# Side chains at the interface between a minibinder and ClpS

A phenylalanine offers its aromatic ring at one edge of a helical patch on our target, the ATP-dependent Clp protease adapter protein ClpS. The same patch holds methionines, a leucine, a serine, histidines and several glutamates, so an 83-residue minibinder lying across it meets greasy, polar and charged groups close together.

Target sequence: MSLKNEILEQQKLAQPKLFKVLLLNDDITTMEFVVDVLINIFHHDFEKASAIMLEIHHQGSGVCGIYTEEIALSKKQQVDIAAKNNNFPLQTRIEEQ

Starting binder sequence: SEMRELWLKLEEEELEEYGDQLTPEEIARFRRAAKRFFKTYKAFVKKHGHVPREEEIFDMKELLRLARLQVIKMREEAKAAAQ

Every structure here, and every gain or loss in binding, is a computed prediction rather than a measurement. Each mutant is made from the running best, initially the starting binder, and compared with it. A change is carried forward only if it comes out ahead.

## The inner face of helix 3

Q: The binder's Leu63, on helix 3, only grazes the target's Ser50, Met53 and Leu54. Would you expect Leu63 to Gln to help the binder engage ClpS?

A: No, it should hinder engagement severely. The mutant has no dependable predicted position on the target. Light as the leucine's contacts are, its hydrophobic bulk may matter beside the target's methionine and leucine, where an amide would find few partners.

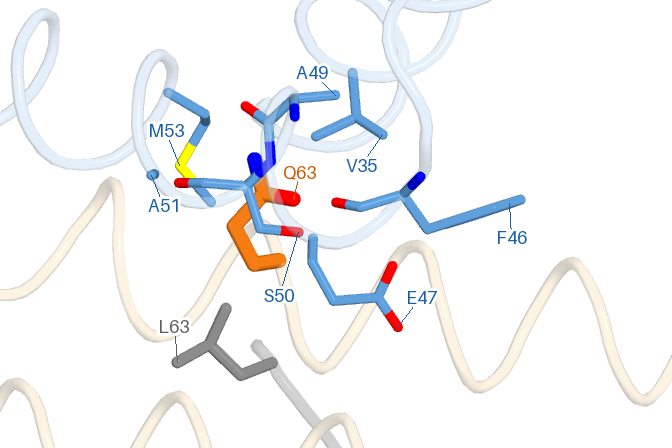
Binder Leu63 to Gln is overlaid on the earlier pose, with the old side chain in gray, the new one in orange and target residues, including Phe46, Ser50 and Met53, in blue. Only one of the repeated predictions is pictured each time, with dashes for its possible hydrogen bonds; the description keeps to bonds found in a majority of the models.

Q: Take the same lightly touching leucine. Would you expect Leu63 to Ser to destabilise the complex?

A: Yes, the complex is likely to be greatly destabilised, and again no clear arrangement emerges. With both a long and a short polar side chain failing, the loss of hydrophobic character is a plausible common cause.

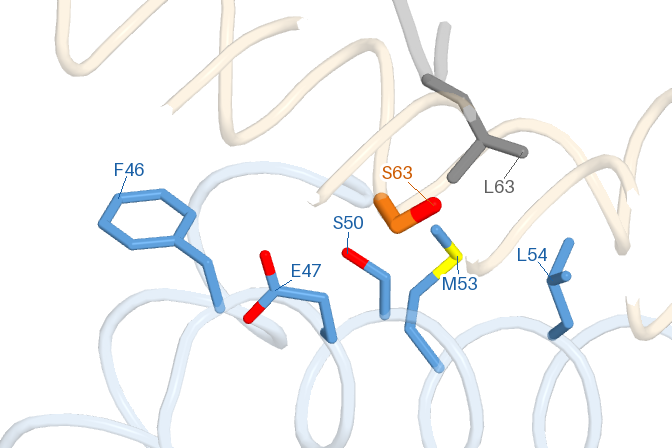
Binder Leu63 to Ser is overlaid on the earlier pose near target Ser50, Met53 and Leu54.

Q: One turn along, the binder's Leu66 rests against the target's Glu32 and Val35. Is Leu66 to Glu worth pursuing for binding?

A: No, it is predicted to bind far worse, and it cannot be placed reliably. The change probably removes a greasy contact with Val35 while bringing a negative charge up against Glu32.

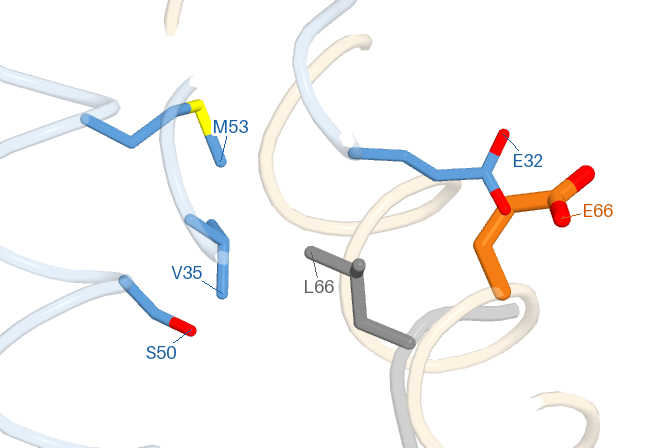
Binder Leu66 to Glu is overlaid on the earlier pose near target Glu32 and Val35.

## Helix 2 opposite the target's Glu55

Q: The binder's Lys47, on helix 2, forms a salt bridge with the target's Glu55. Does Lys47 to Arg weaken the interaction?

A: Yes, the modelled interaction weakens sharply, leaving no trustworthy picture of the complex. Arginine keeps the positive charge, so charge cannot explain this. Its broader, flatter tip may fit poorly, but that is conjecture.

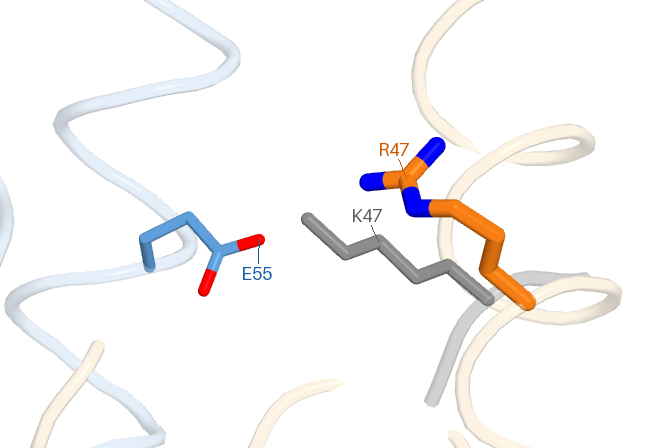
Binder Lys47 to Arg is overlaid on the earlier pose beside target Glu55.

Q: On the same helix, the binder's Phe44 lies against the target's Leu54, Glu55 and His58. Can you tell whether Phe44 to Lys improves or worsens binding?

A: It worsens predicted binding greatly, and the binder's placement becomes uncertain. A flexible, charged chain is probably a poor substitute for a flat ring covering a leucine and a histidine.

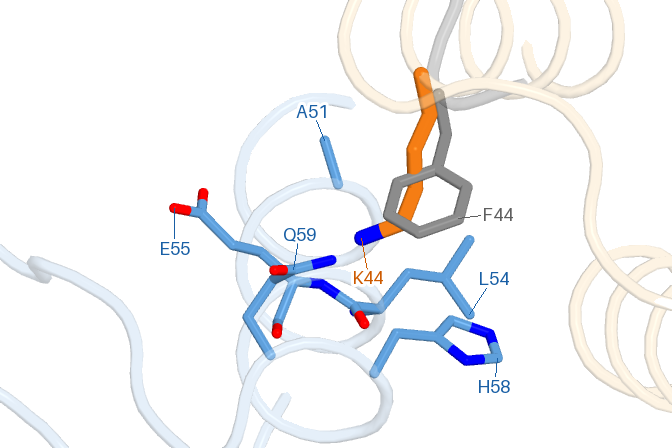
Binder Phe44 to Lys is shown with target Leu54, Glu55 and His58.

Q: Suppose the side chain facing those three target residues stays hydrophobic. Should Phe44 to Leu bind worse than the running best?

A: Yes, it is expected to bind far worse, with no convincing fit to ClpS. Greasiness alone seems insufficient here, and the ring's reach and flat face may be what count.

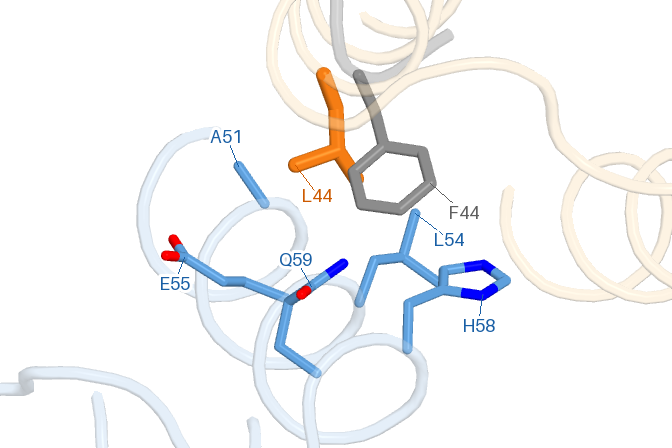
Binder Phe44 to Leu is shown with target Ala51, Leu54 and His58.

Q: Near the end of helix 2, the binder's His48 hydrogen-bonds to the target's Glu55 and leans on both Glu55 and Gln59. Would you expect His48 to Glu to help engagement?

A: No, predicted engagement seems about the same, so the running best keeps its histidine. Glu48 hydrogen-bonds to Gln59, and the binder's Tyr41 gains a contact with the target's Leu54. Meanwhile, Glu55 loses its contact with the binder's Phe44 and its salt bridge with Lys47. The gains may roughly offset the losses.

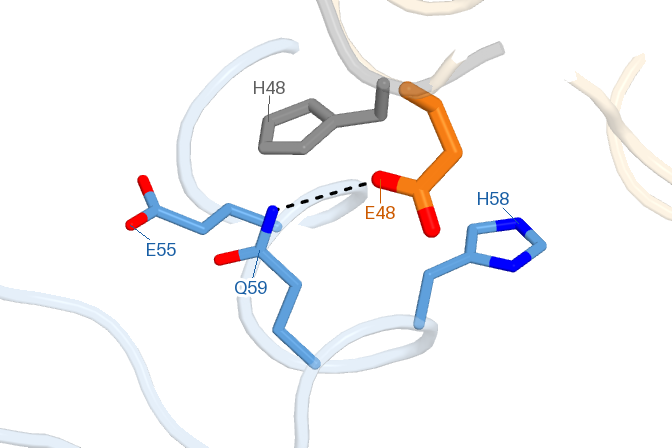
Binder His48 to Glu is shown with target Glu55, His58 and Gln59.

Q: Return to the binder's ring that covers the target's Leu54, Glu55 and His58. Would you expect Phe44 to Trp to destabilise the complex?

A: Yes, the complex is likely destabilised, though less drastically than with lysine or leucine. Trp44 still meets Leu54 and His58 but no longer Glu55, which also loses its salt bridge with the binder's Lys47 and its packing against His48. An aromatic ring seems to preserve the central contact, while the extra bulk may disturb its neighbours.

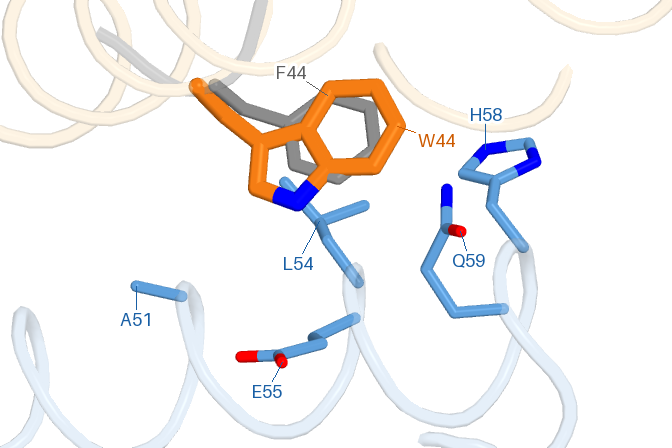
Binder Phe44 to Trp is shown with target Leu54, Glu55 and His58.

## The margins of the interface

Q: The binder's Leu69, on helix 3, just brushes the target's Glu32. Is Leu69 to Asp worth pursuing?

A: No, its computed binding is far worse. Asp69 puts a negative charge close to Glu32, and elsewhere the binder's His48 stops resting against the target's Glu55. Repulsion between the two carboxylates is the likeliest cause, since charges can act on each other without close packing.

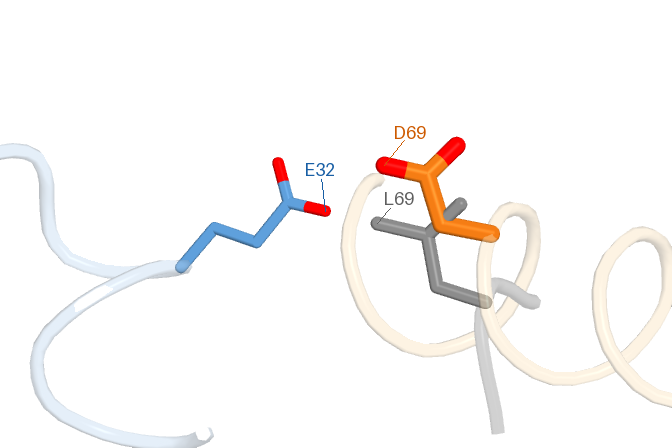
Binder Leu69 to Asp is shown beside target Glu32.

Q: The binder's Lys42, on helix 2, makes no consistent contact with ClpS. Does Lys42 to Glu weaken the interaction?

A: No, the predicted interaction tightens, and this mutant becomes the running best. Glu42 has no lasting contact with the target either, and the binder's Phe44 loses touch with the target's Glu55. The contacts do not explain the gain, although reversing a charge could alter interactions within the binder. Glu42 is carried forward.

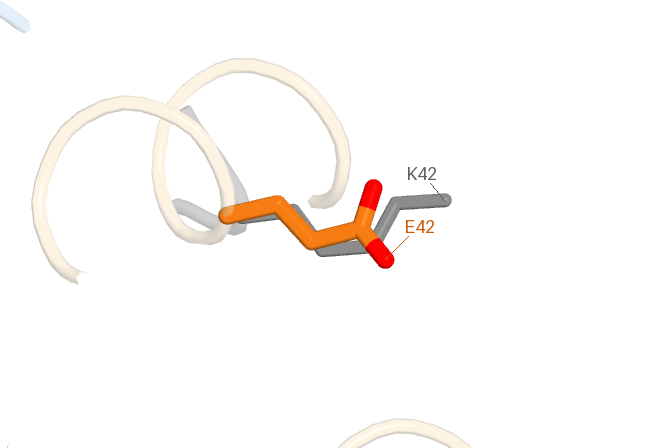
Binder Lys42 to Glu is shown with no target residue near enough to be drawn.

## Helix 2 opposite the target's Phe46 and Glu47

Q: In the new running best, the binder's Phe37 sits against the target's Phe46. Does Phe37 to Arg improve or worsen binding?

A: It worsens predicted binding by a wide margin, and no reliable complex emerges. The target's nearby Glu47 might look like a partner for arginine, but this long, charged side chain may not fit the space beside Phe46.

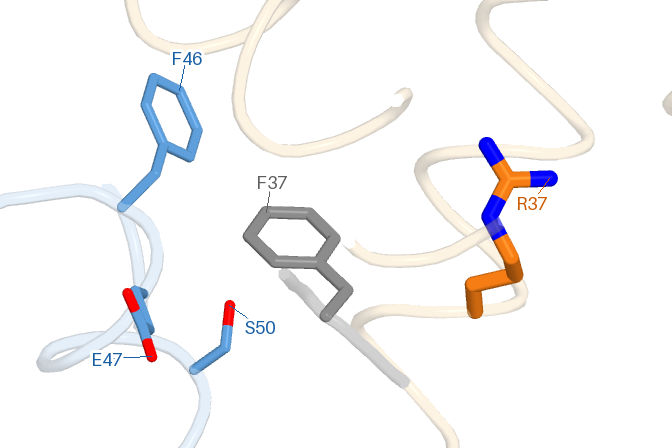
Binder Phe37 to Arg is overlaid on the earlier pose near target Phe46, Glu47 and Ser50.

Q: The binder's Thr40 nestles against the target's Ser50 and Ala51. Should Thr40 to Val bind worse than the running best?

A: Yes, far worse in the prediction, which no longer settles on a clear binding position. Valine has nearly the shape of threonine, with a methyl in place of the hydroxyl. That suggests the hydroxyl matters, although no hydrogen bond from it to the target appears that would explain why.

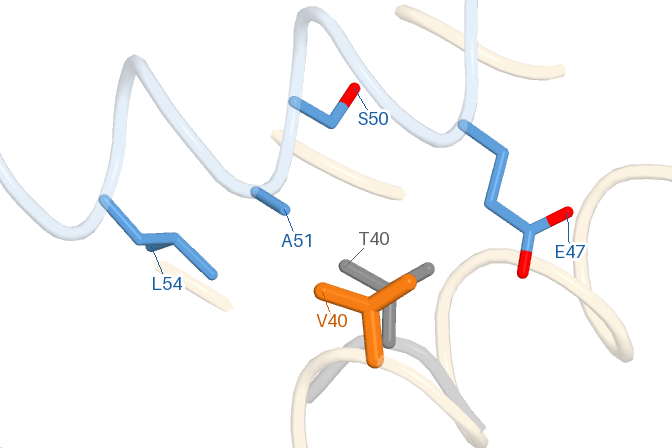
Binder Thr40 to Val is overlaid on the earlier pose near target Ser50 and Ala51.

Q: A turn earlier, the binder's Arg36 lies along the target's Glu47. Would you expect Arg36 to Tyr to help the binder engage?

A: No, it should hinder engagement badly, and the modelled docking is uncertain. Tyrosine probably loses a favourable attraction to the glutamate, and its rigid ring cannot adjust as arginine's chain can.

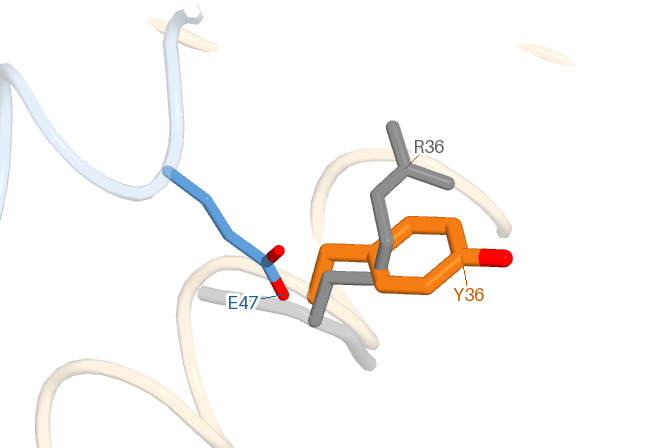
Binder Arg36 to Tyr is shown beside target Glu47.

## Around the target's Glu55 and Glu32

Q: The binder's Lys47 still forms its salt bridge with the target's Glu55. Would you expect Lys47 to Gly to destabilise the complex?

A: Yes, it is likely to be strongly destabilised. Gly47 has no regular contact with ClpS, the binder's His48 lets go of Glu55, and its loop residue Val51 leaves the target's His58. The binder's Tyr41 now meets the target's Leu54, and His48 hydrogen-bonds to the target's Gln59, but these appear not to compensate. Glycine removes the bridge and may loosen the helix. Since arginine also fails here, lysine's shape may matter along with its charge.

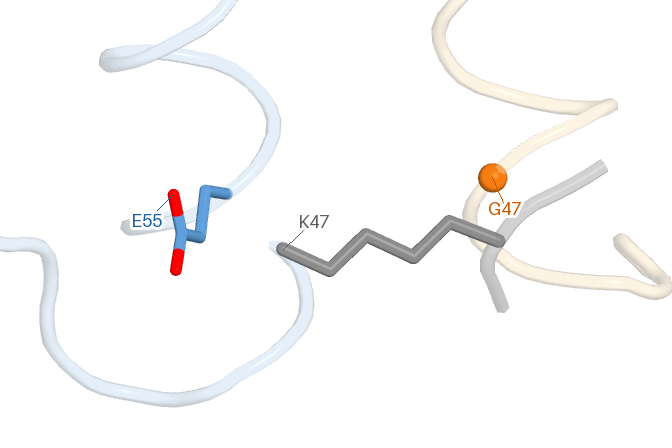
Binder Lys47 to Gly is shown beside target Glu55.

Q: In the running best, the binder's Phe44 covers the target's Leu54 and His58. Is Phe44 to Ile worth pursuing?

A: No, it is predicted to bind far worse, without a well-defined place on the target. Isoleucine echoes leucine, and all the changes at this position point toward a need for an aromatic ring of phenylalanine's size.

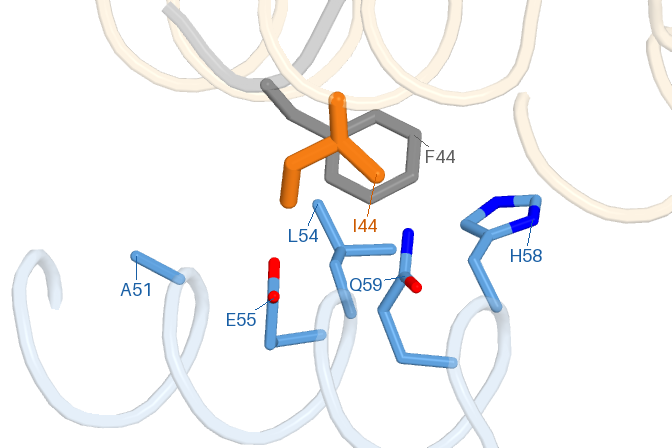
Binder Phe44 to Ile is shown with target Leu54, Glu55 and His58.

Q: Over on helix 3, the binder's Arg65 forms a salt bridge with the target's Glu32. Does Arg65 to Asp weaken the interaction?

A: Yes, the computed interaction is much weaker, and the binder's orientation is left in doubt. Attraction presumably turns into repulsion. This agrees with the results at binder positions 66 and 69, where acids near Glu32 also fare badly.

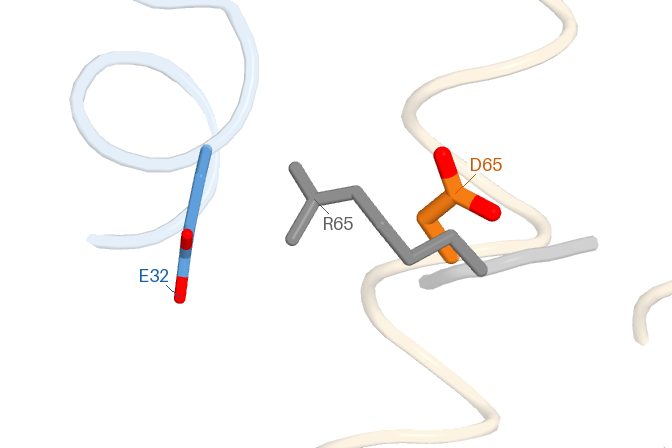
Binder Arg65 to Asp is overlaid on the earlier pose beside target Glu32.

## Around the target's Ser50

Q: Consider again the binder's Phe37 on helix 2, lying against the target's Phe46. Can you tell whether Phe37 to Ser improves or worsens binding?

A: It worsens modelled binding greatly, and no credible arrangement is found. Serine is probably too short to reach Phe46 and leaves a gap where the ring would be.

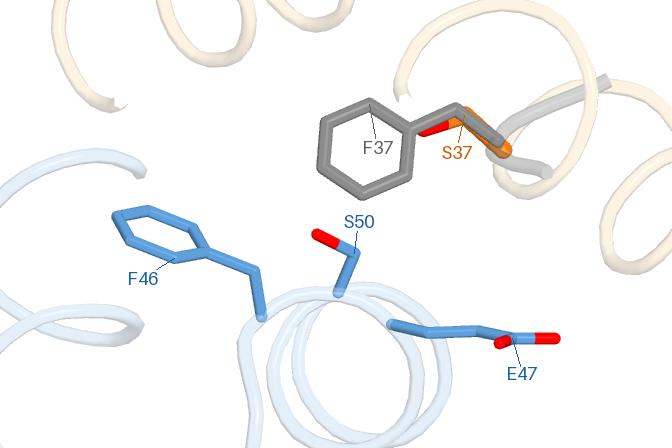
Binder Phe37 to Ser is overlaid on the earlier pose near target Phe46, Glu47 and Ser50.

Q: Stay with that contact on the target's Phe46. Should the binder with Phe37 to Gln bind worse than the running best?

A: No, it is predicted to bind far better, and it becomes the running best, carrying Gln37 alongside Glu42. The glutamine keeps the contact with Phe46 and adds a hydrogen bond to the target's Ser50. Its length seems to let it do both jobs, where serine may fall short and arginine may be too long or too highly charged.

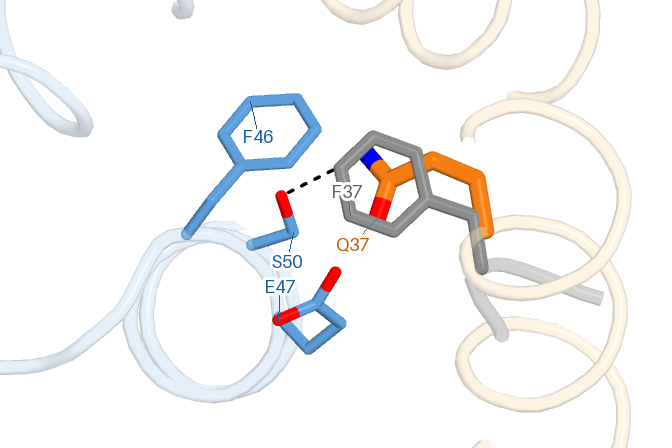
Binder Phe37 to Gln is shown with target Phe46, Glu47 and Ser50.

Q: One turn away, the binder's Thr40 still touches the target's Ser50 and Ala51. Would you expect Thr40 to Lys to help engagement?

A: No, it should hinder engagement severely, and the mutant cannot be positioned with any certainty. Against two such small target residues the helices probably approach closely, leaving little room for lysine. Together with the valine result, this suggests a position that prefers something both compact and polar.

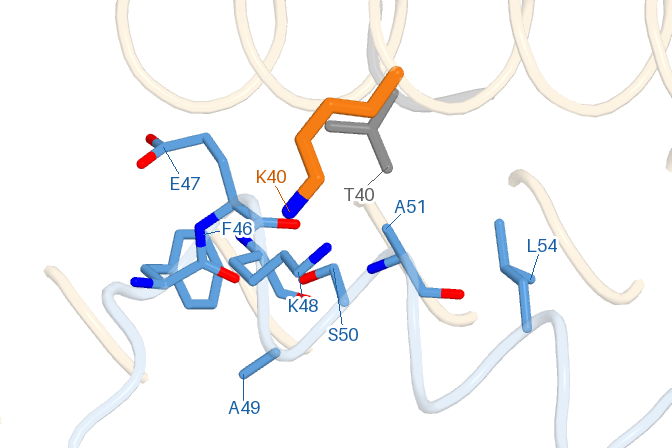
Binder Thr40 to Lys is overlaid on the earlier pose near target Glu47, Ser50, Ala51 and Leu54.

## The whole interface

The best design overall combines Phe37 to Gln with Lys42 to Glu. It is predicted to bind far better than the starting binder, and its interface is modelled with confidence.

Final binder sequence: SEMRELWLKLEEEELEEYGDQLTPEEIARFRRAAKRQFKTYEAFVKKHGHVPREEEIFDMKELLRLARLQVIKMREEAKAAAQ

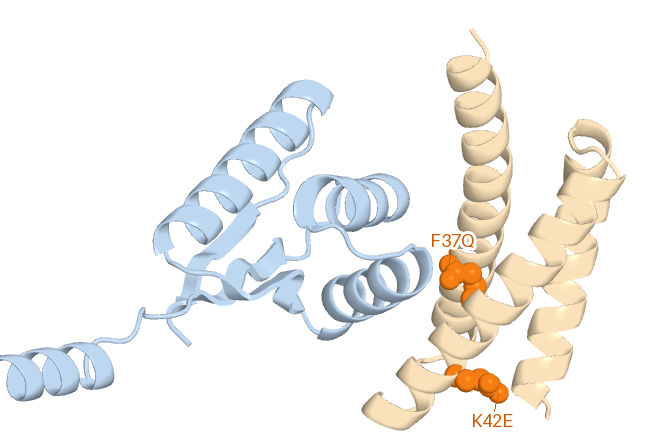
The final complex shows the target in pale blue and the binder in pale orange, with the changed side chains, Gln37 and Glu42, as orange spheres.

On the binder's helix 2, the predictions favour a phenylalanine at position 44 against the target's Leu54 and His58, a threonine at 40 against Ser50 and Ala51, and a glutamine at 37 that both touches Phe46 and hydrogen-bonds to Ser50. Positive charges flank these, with the binder's Arg36 and Lys47 pairing with the target's Glu47 and Glu55 respectively. Binder position 48 tolerates either histidine or glutamate, and position 42 does better with glutamate than lysine for reasons that remain unclear.

On helix 3, they favour leucines at 63 and 66, the latter ending up against the target's Glu32 and Phe46, and an arginine at 65 to pair with Glu32. Other contacts complete the modelled interface but go untested: the binder's Phe58 and Glu62 meet the target's Met31, its Asp59 and loop residue Val51 meet His58, and its Gln70 meets Phe46.

The predictions argue against acids near the target's Glu32, polar replacements for the binder's Leu63, long positive side chains at 37, 40 or 44, and cutting 37 or 47 down to a tiny residue. They also warn against assuming that similar residues are interchangeable, since arginine at 47, valine at 40 and leucine at 44 all look like mild changes and all carry a large predicted cost.